Our starting design is an 82-residue helical minibinder, and its target is a bacterial acyl-CoA thioesterase.

Here is the target: MNGQQIADLSSKKMWEGDKAAQSLGMKLVSSSPGQAVMTMEITENMSNGHDIAHGGFIFALADTAFAYASNSYGDAHVGQICDIVYIRPSHKGDILTAQAKEVSKTGRTGIYDVNVSTQGKTIAEFRGVSREVSKNFIGITVDNQS

And here is the starting binder: QKLSPEEEEKQRKQYRLLLEIFKKQIKMLKRLRKAGGPEAKYYSRLAKKYKKAVAILKKGVSPKVVEKLEKAIDEIFEMIPV

Predicted starting complex, target first:
Amino acid sequence: MNGQQIADLSSKKMWEGDKAAQSLGMKLVSSSPGQAVMTMEITENMSNGHDIAHGGFIFALADTAFAYASNSYGDAHVGQICDIVYIRPSHKGDILTAQAKEVSKTGRTGIYDVNVSTQGKTIAEFRGVSREVSKNFIGITVDNQS
Amino acid sequence: QKLSPEEEEKQRKQYRLLLEIFKKQIKMLKRLRKAGGPEAKYYSRLAKKYKKAVAILKKGVSPKVVEKLEKAIDEIFEMIPV
């Protein structure tokens, strides 16, 4: 299997059980080796009394995109350290796009940046450090491979 | 085992990032330990594990250092309840 096929299987397996992302109305737009793009509409239930999205939901979107990117190689990664900077407010009705990209992956540690934006304007910047906790969560059988 | 120039450069870039990230964790853990609650010993032990990893990160990149760092990060993860 090539890297894109592994990323597709990884995201499919993760998405099937991802009740958190689904309940928040997230959509997985794309995934590839070390990358994922997700969207989420800001709803009334995510907003404060001034129609400004609560930062926790922005974090949840960024963290989810980070999870799909860090798990895109077929080995299970969990977040170790996550950091976010909020740049601009977002409002009810905004469709947020999270673009996760690998910054560095060596050994069992990955570092990923996630940009969250709406209509070309940055809402937040996120960095996650991931750690491999198990191999081959997608269940690929490898015959006669050294 | 020798690292290729490309592999060495990738490792150096990650080490620079991890060094700054881990230093921030140590600073936070020291503040939590100084607060003096029932978990102060835990925060002290975890800070020591991060300090070990930082010391290894500062030694530069070599196959021996890479192996030591992987073990040091594993020790940090073993302390995290999951």

The structures and every effect on binding are computed, judged from a predicted interface rather than measured.

The binder lies across a patch made mostly of β-strands. Along its first helix, Gln11 and Gln14 meet the target around Thr106, while Leu17, Leu18, Ile21, Phe22 and Gln25 cover the target's Thr109, Ile111, Val129 and Ile81. From the second helix, Tyr50 hydrogen-bonds to target Gln80. The third helix gathers around target Arg131, with salt bridges from Glu70 and Asp74 and packing from Ile73 and Phe77.

Each candidate is made by mutating the running best binder, and is compared with it.

## Candidate 1: Phe77Thr

We begin in the third helix, where Phe77 rests against the target's Val78, Arg131 and Val133. For Phe77Thr, predicted affinity is about flat, so we keep the starting design. Threonine stays against Arg131 and hydrogen-bonds to target Gln80, perhaps offsetting the loss of the valine contacts and of binder Gln11's packing.

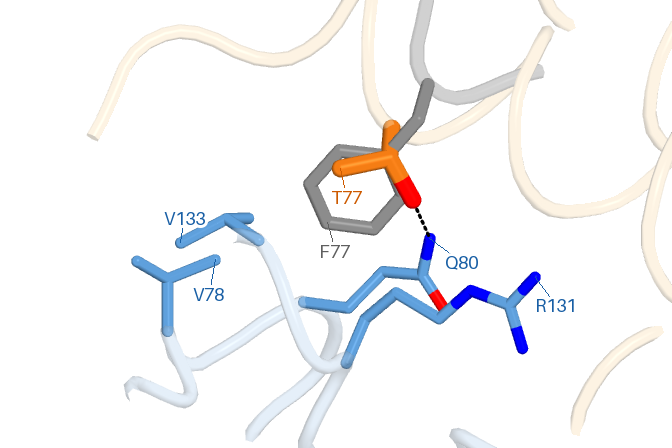
Phe77Thr, with the old side chain in gray, the new one in orange, and target Val78, Gln80, Arg131 and Val133 in blue. Here and below, any dashes link polar atoms that lie close in one sampled model; the discussion ignores those that don't recur across predictions.

## Candidate 2: Phe77Met

Phe77Met replaces the same ring, beside the same valines and arginine. For this binder, predicted association with the target is favored, and it becomes the running best. Methionine lies against target Gln80 and Arg131. Its flexible chain may fit these long polar neighbors better than a rigid ring does.

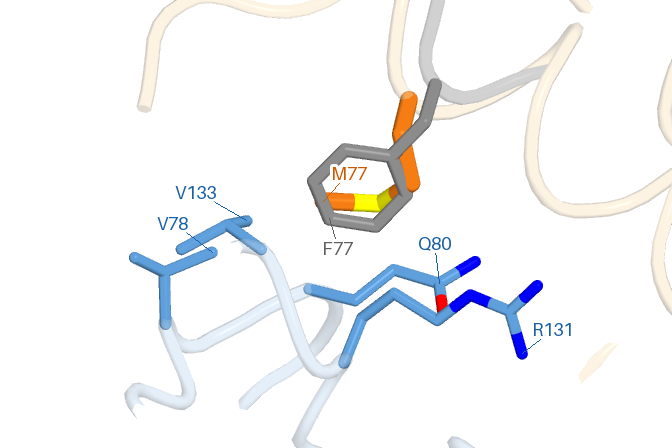
Phe77Met beside target Val78, Gln80, Arg131 and Val133.

## Candidate 3: Leu17Gly

Leu17Gly removes a first-helix side chain that sits on target Ile111. Versus the running best, this variant is probably a far weaker binder, and we leave it behind. The prediction can no longer place it reliably. Glycine likely costs both hydrophobic packing and helix stability.

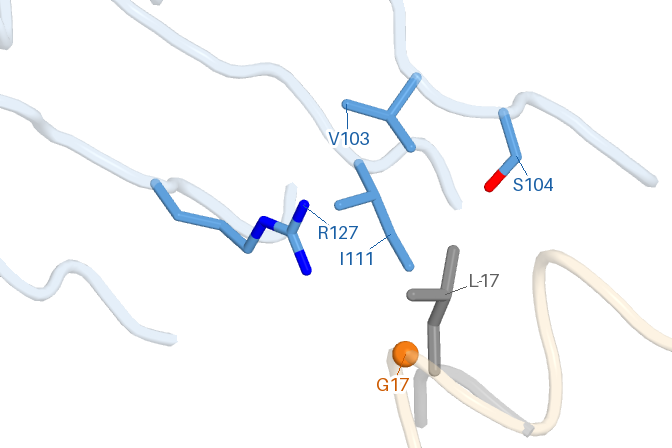
Leu17Gly with target Val103, Ser104, Ile111 and Arg127.

## Candidate 4: Ile80Gln

The binder's Ile80, in a loop near its tail, only grazes the target's Gln80. Think of Ile80Gln as roughly neutral for predicted binding; it is not carried forward. The new glutamine makes equally little contact, which may explain the indifference.

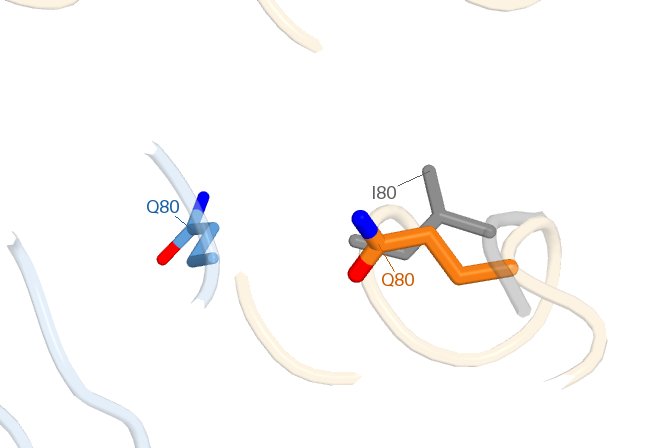
The binder's Ile80Gln next to the target's Gln80.

## Candidate 5: Lys10Ile/Phe22Gly

Now a pair in the first helix: Lys10 brushes target Thr106, and Phe22 leans on target Ile81. If Lys10Ile/Phe22Gly goes ahead, the running best is expected to remain much the better binder, so it stays. No dependable bound arrangement emerges. Trading a ring for glycine is a plausible cause, but we cannot separate the two mutations.

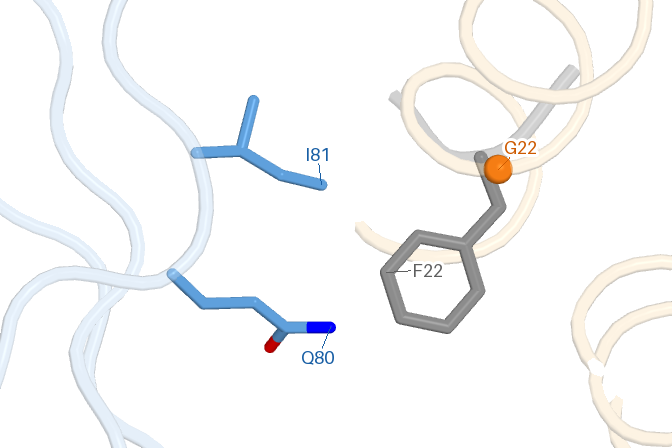
Phe22Gly with target Gln80 and Ile81.

## Candidate 6: Tyr50Gln

In the running best, Tyr50 reaches from the second helix to hydrogen-bond with target Gln80 and touch Ile81. For Tyr50Gln, predicted affinity is down, and tyrosine stays. The variant's placement is uncertain. Glutamine can form hydrogen bonds too, so the ring's reach and packing may be what is missing.

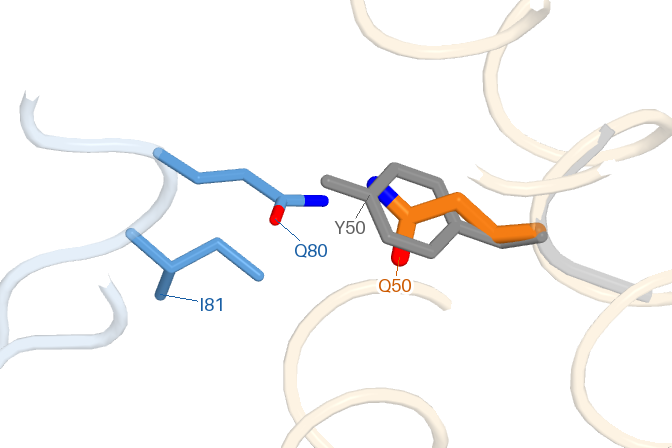
Tyr50Gln with target Gln80 and Ile81.

## Candidate 7: Gln25Glu

Gln25Glu puts a negative charge on a first-helix residue lying against target Ile81. Computed association is favored over the running best, and we carry it forward. Glutamate keeps that packing, while binder Lys24 loses a salt bridge to target Asp83. These contacts do not explain the gain.

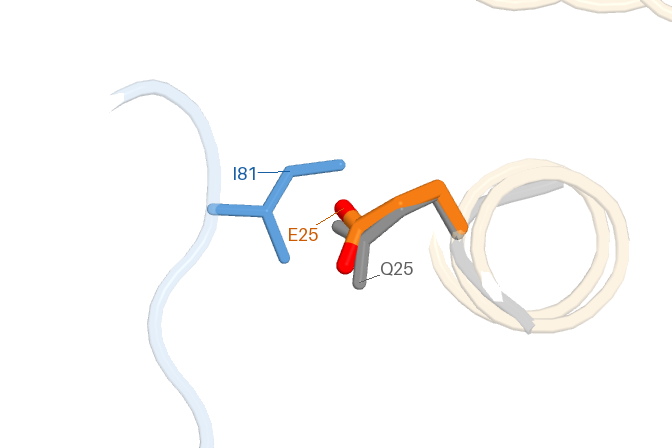
Gln25Glu beside target Ile81.

## Candidate 8: Phe22Tyr

Phe22Tyr adds a hydroxyl to the ring resting on target Ile81. Versus the running best, this variant is probably the stronger binder, and it takes over. Tyrosine holds on to Ile81 and adds packing and a hydrogen bond with target Gln80; binder Lys24 also regains its bridge to target Asp83. The likely lesson is that a ring with a polar tip suits a hydrophobic spot bordered by an amide.

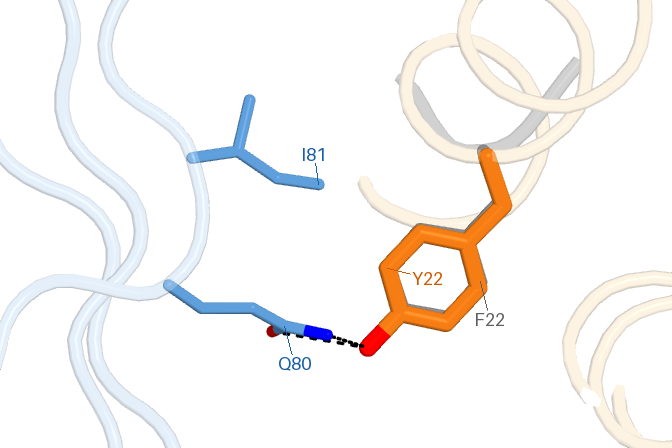
Phe22Tyr with target Gln80 and Ile81.

## Candidate 9: Gln11Glu

Early in the first helix, Gln11 currently touches and hydrogen-bonds to target Thr106. Think of Gln11Glu as a predicted upgrade to binding, which we keep. Glutamate preserves those interactions, and its neighbors adjust. Binder Lys13 now lies against target Val103, while binder Gln14 shifts its packing from target Thr109 to Thr106 and bonds to that residue's backbone. A charged acceptor may hold the threonine hydroxyl more firmly and help seat this end of the helix.

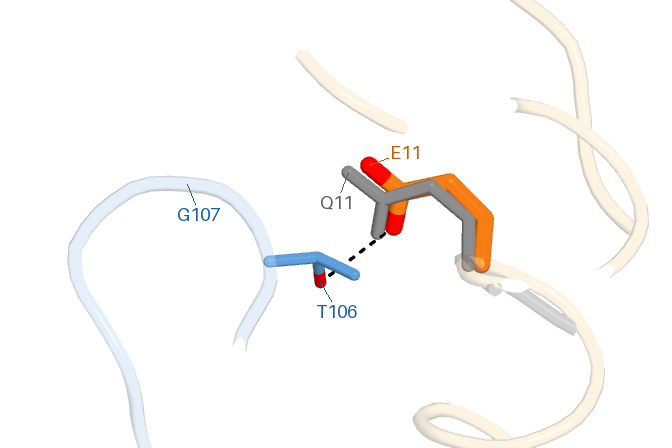
Gln11Glu near target Thr106 and Gly107.

## Candidate 10: Gln14Arg

One turn along, Gln14 hydrogen-bonds to target Ser104 and Thr106, and to the backbone of Thr106 and Thr109. If Gln14Arg goes ahead, the running best is predicted to bind better, so glutamine stays. Arginine still bonds to both threonines but loses Ser104, and binder Glu11 loses its bond to Thr106. The new positive charge also sits near target Arg131, where repulsion probably adds to the cost.

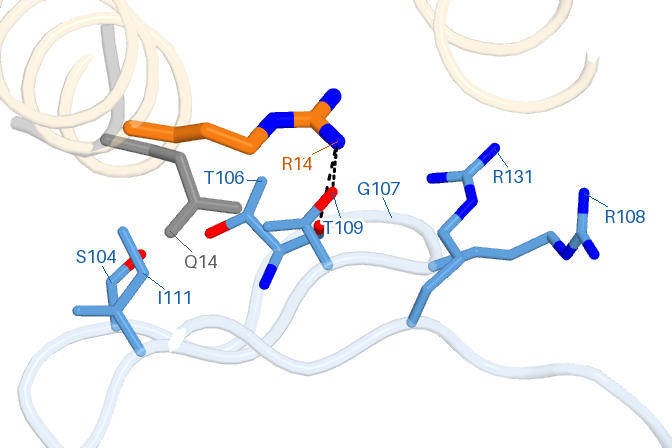
Gln14Arg among target Ser104, Thr106, Thr109 and Arg131.

## Candidate 11: Gln14Glu

Gln14Glu keeps the shape of the side chain in that same network, but turns its amide into an acid. Predicted affinity is sharply down, and we set it aside. Glutamate touches target Ser104 and bonds to Thr106, but the backbone bonds vanish, along with hydrogen bonds from binder Glu11 and Lys13. Glutamine both donates and accepts hydrogen bonds. A carboxylate only accepts, and its charge is probably costly to bury here.

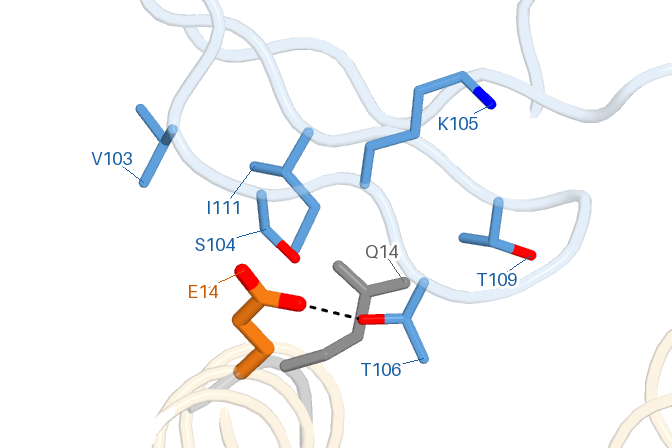
Gln14Glu among target Ser104, Thr106, Thr109 and Ile111.

## Candidate 12: Lys71Arg

Lys71Arg changes a third-helix residue with no lasting target contact. Modelled association is on par with the running best, which we retain. Arginine finds no steady partner either, and keeping the charge presumably disturbs little.

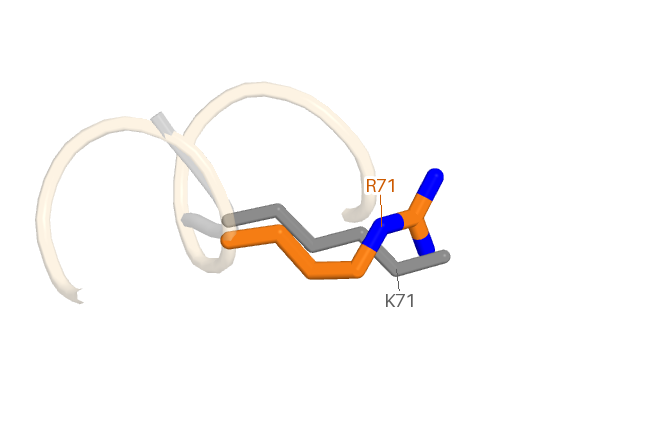
Lys71Arg, with no target residue near enough to show.

## Candidate 13: Gln14Met/Leu57Met

This pair changes Gln14, with its bonds around target Thr106, and Leu57, a second-helix residue off the interface. Versus the running best, Gln14Met/Leu57Met is predicted to be about as good a binder, and is not adopted. Met14 nestles against target Ser104, Lys105, Thr109 and Ile111, Met57 stays out of contact, and binder Glu11 loses its hydrogen bond. Packing may compensate for polar bonds in this variant, but the pair cannot tell us what either mutation does alone.

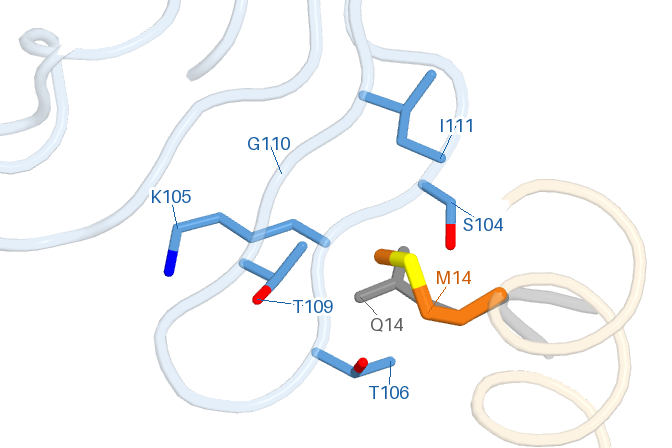
Gln14Met among target Ser104, Lys105, Thr106, Thr109 and Ile111.

## Candidate 14: Ser62Thr

Ser62 sits in a binder loop without a regular partner on the target. Think of Ser62Thr as about neutral for computed binding, leaving the running best unchanged. Threonine also stays clear of the target. Binder Ile21 slips off target Ile111, apparently at little cost.

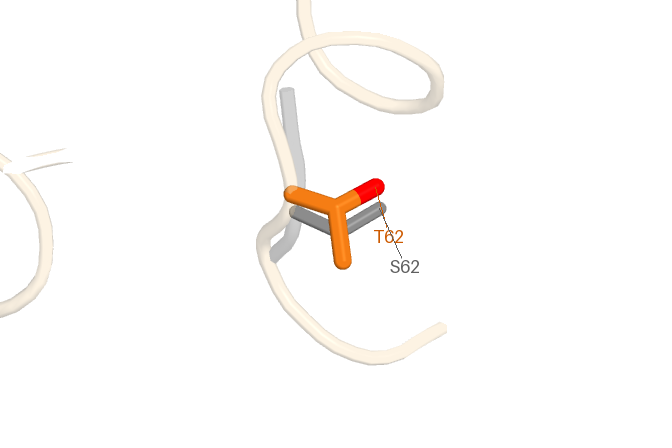
Ser62Thr, with no target residue close enough to draw.

## Candidate 15: Pro63Lys

Next door, Pro63 opens the third helix, also off the interface. If Pro63Lys goes ahead, we expect it roughly to match the running best as a binder, so proline stays. Lysine gains no stable contact, which may be why little changes, although binder Ile21 again leaves target Ile111.

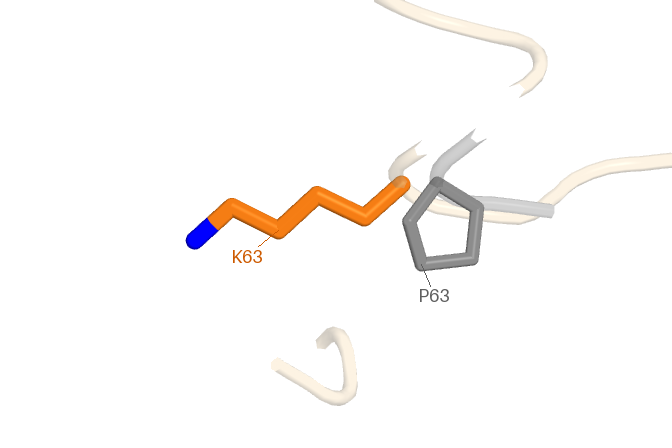
Pro63Lys, with no target residue within drawing distance.

## Candidate 16: Met28Lys/Ser62Thr

Here Ser62Thr is joined by Met28Lys in the first helix; neither original residue consistently touches the target. Predicted affinity is up, and both mutations are carried forward. Neither new residue makes steady contact, so the interface offers no explanation. Since Ser62Thr alone is about neutral, the gain probably involves Lys28, by itself or in combination.

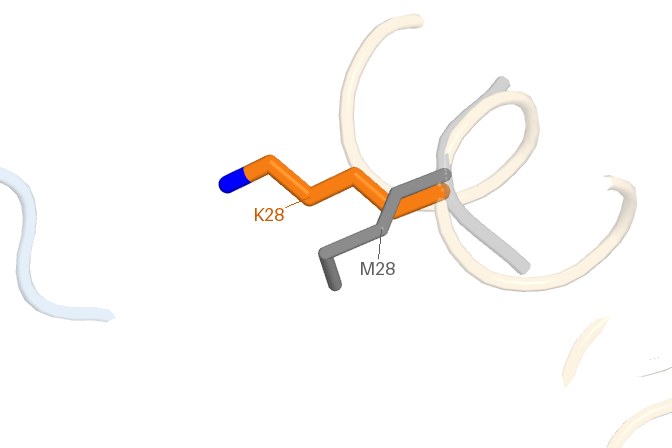
Met28Lys, with no target residue near enough to appear.

## Candidate 17: Gln14Met

Gln14Met now comes alone, again replacing the amide bonded to target Ser104, Thr106 and Thr109. Predicted association is strongly disfavored relative to the running best, so we keep glutamine. Methionine spreads over target Ser104 to Thr106 and Thr109 to Ile111, and binder Lys10 gains a backbone bond with Ser104. But binder Glu11 loses its hydrogen bond, and Lys13 lets go of target Val103.

Why does this differ from Gln14Met/Leu57Met? That variant also differs at positions 28, 57 and 62, so whether packing can replace the polar network seems to depend on the rest of the binder.

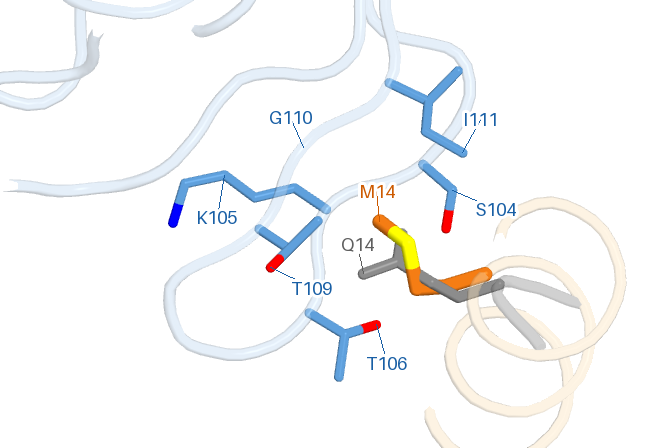
Gln14Met with target Ser104, Lys105, Thr106, Thr109, Gly110 and Ile111.

## What this target wants

The overall best is candidate 16, carrying Gln11Glu/Phe22Tyr/Gln25Glu/Met28Lys/Ser62Thr/Phe77Met. It is predicted to bind far better than the start, with a confidently modelled interface.

Here is its sequence: QKLSPEEEEKERKQYRLLLEIYKKEIKKLKRLRKAGGPEAKYYSRLAKKYKKAVAILKKGVTPKVVEKLEKAIDEIMEMIPV

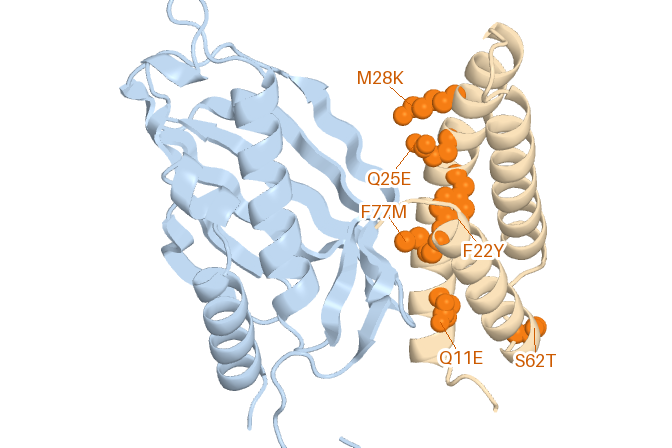
The final complex, with the target in pale blue, the binder in pale orange, and side chains that differ from the start as orange spheres.

First, the predictions favor precise polar partners around target Thr106: glutamate at binder position 11 and glutamine at 14. The same amide-to-acid change that helps at 11 is heavily penalized at 14.

Second, they favor hydrophobic cover over the target's Ile111, Val129 and Ile81, supplied by binder Leu17, Leu18 and Ile21. Where that patch meets target Gln80, they prefer tyrosine at binder positions 22 and 50. In the final design, Tyr22 makes the hydrogen bond and Tyr50 provides packing.

Third, around target Arg131, they prefer methionine at binder position 77. Binder Glu70 and Asp74 retain their salt bridges to that arginine, with Asp74 also reaching target Arg108, though no candidate tests them. Binder Glu25 and the Lys28/Thr62 pair are favored too, for reasons the contacts do not reveal.

Finally, the predictions argue against glycine on the first helix's binding face, glutamine in place of Tyr50, and arginine or glutamate at position 14, where even methionine is an unreliable substitute for the amide.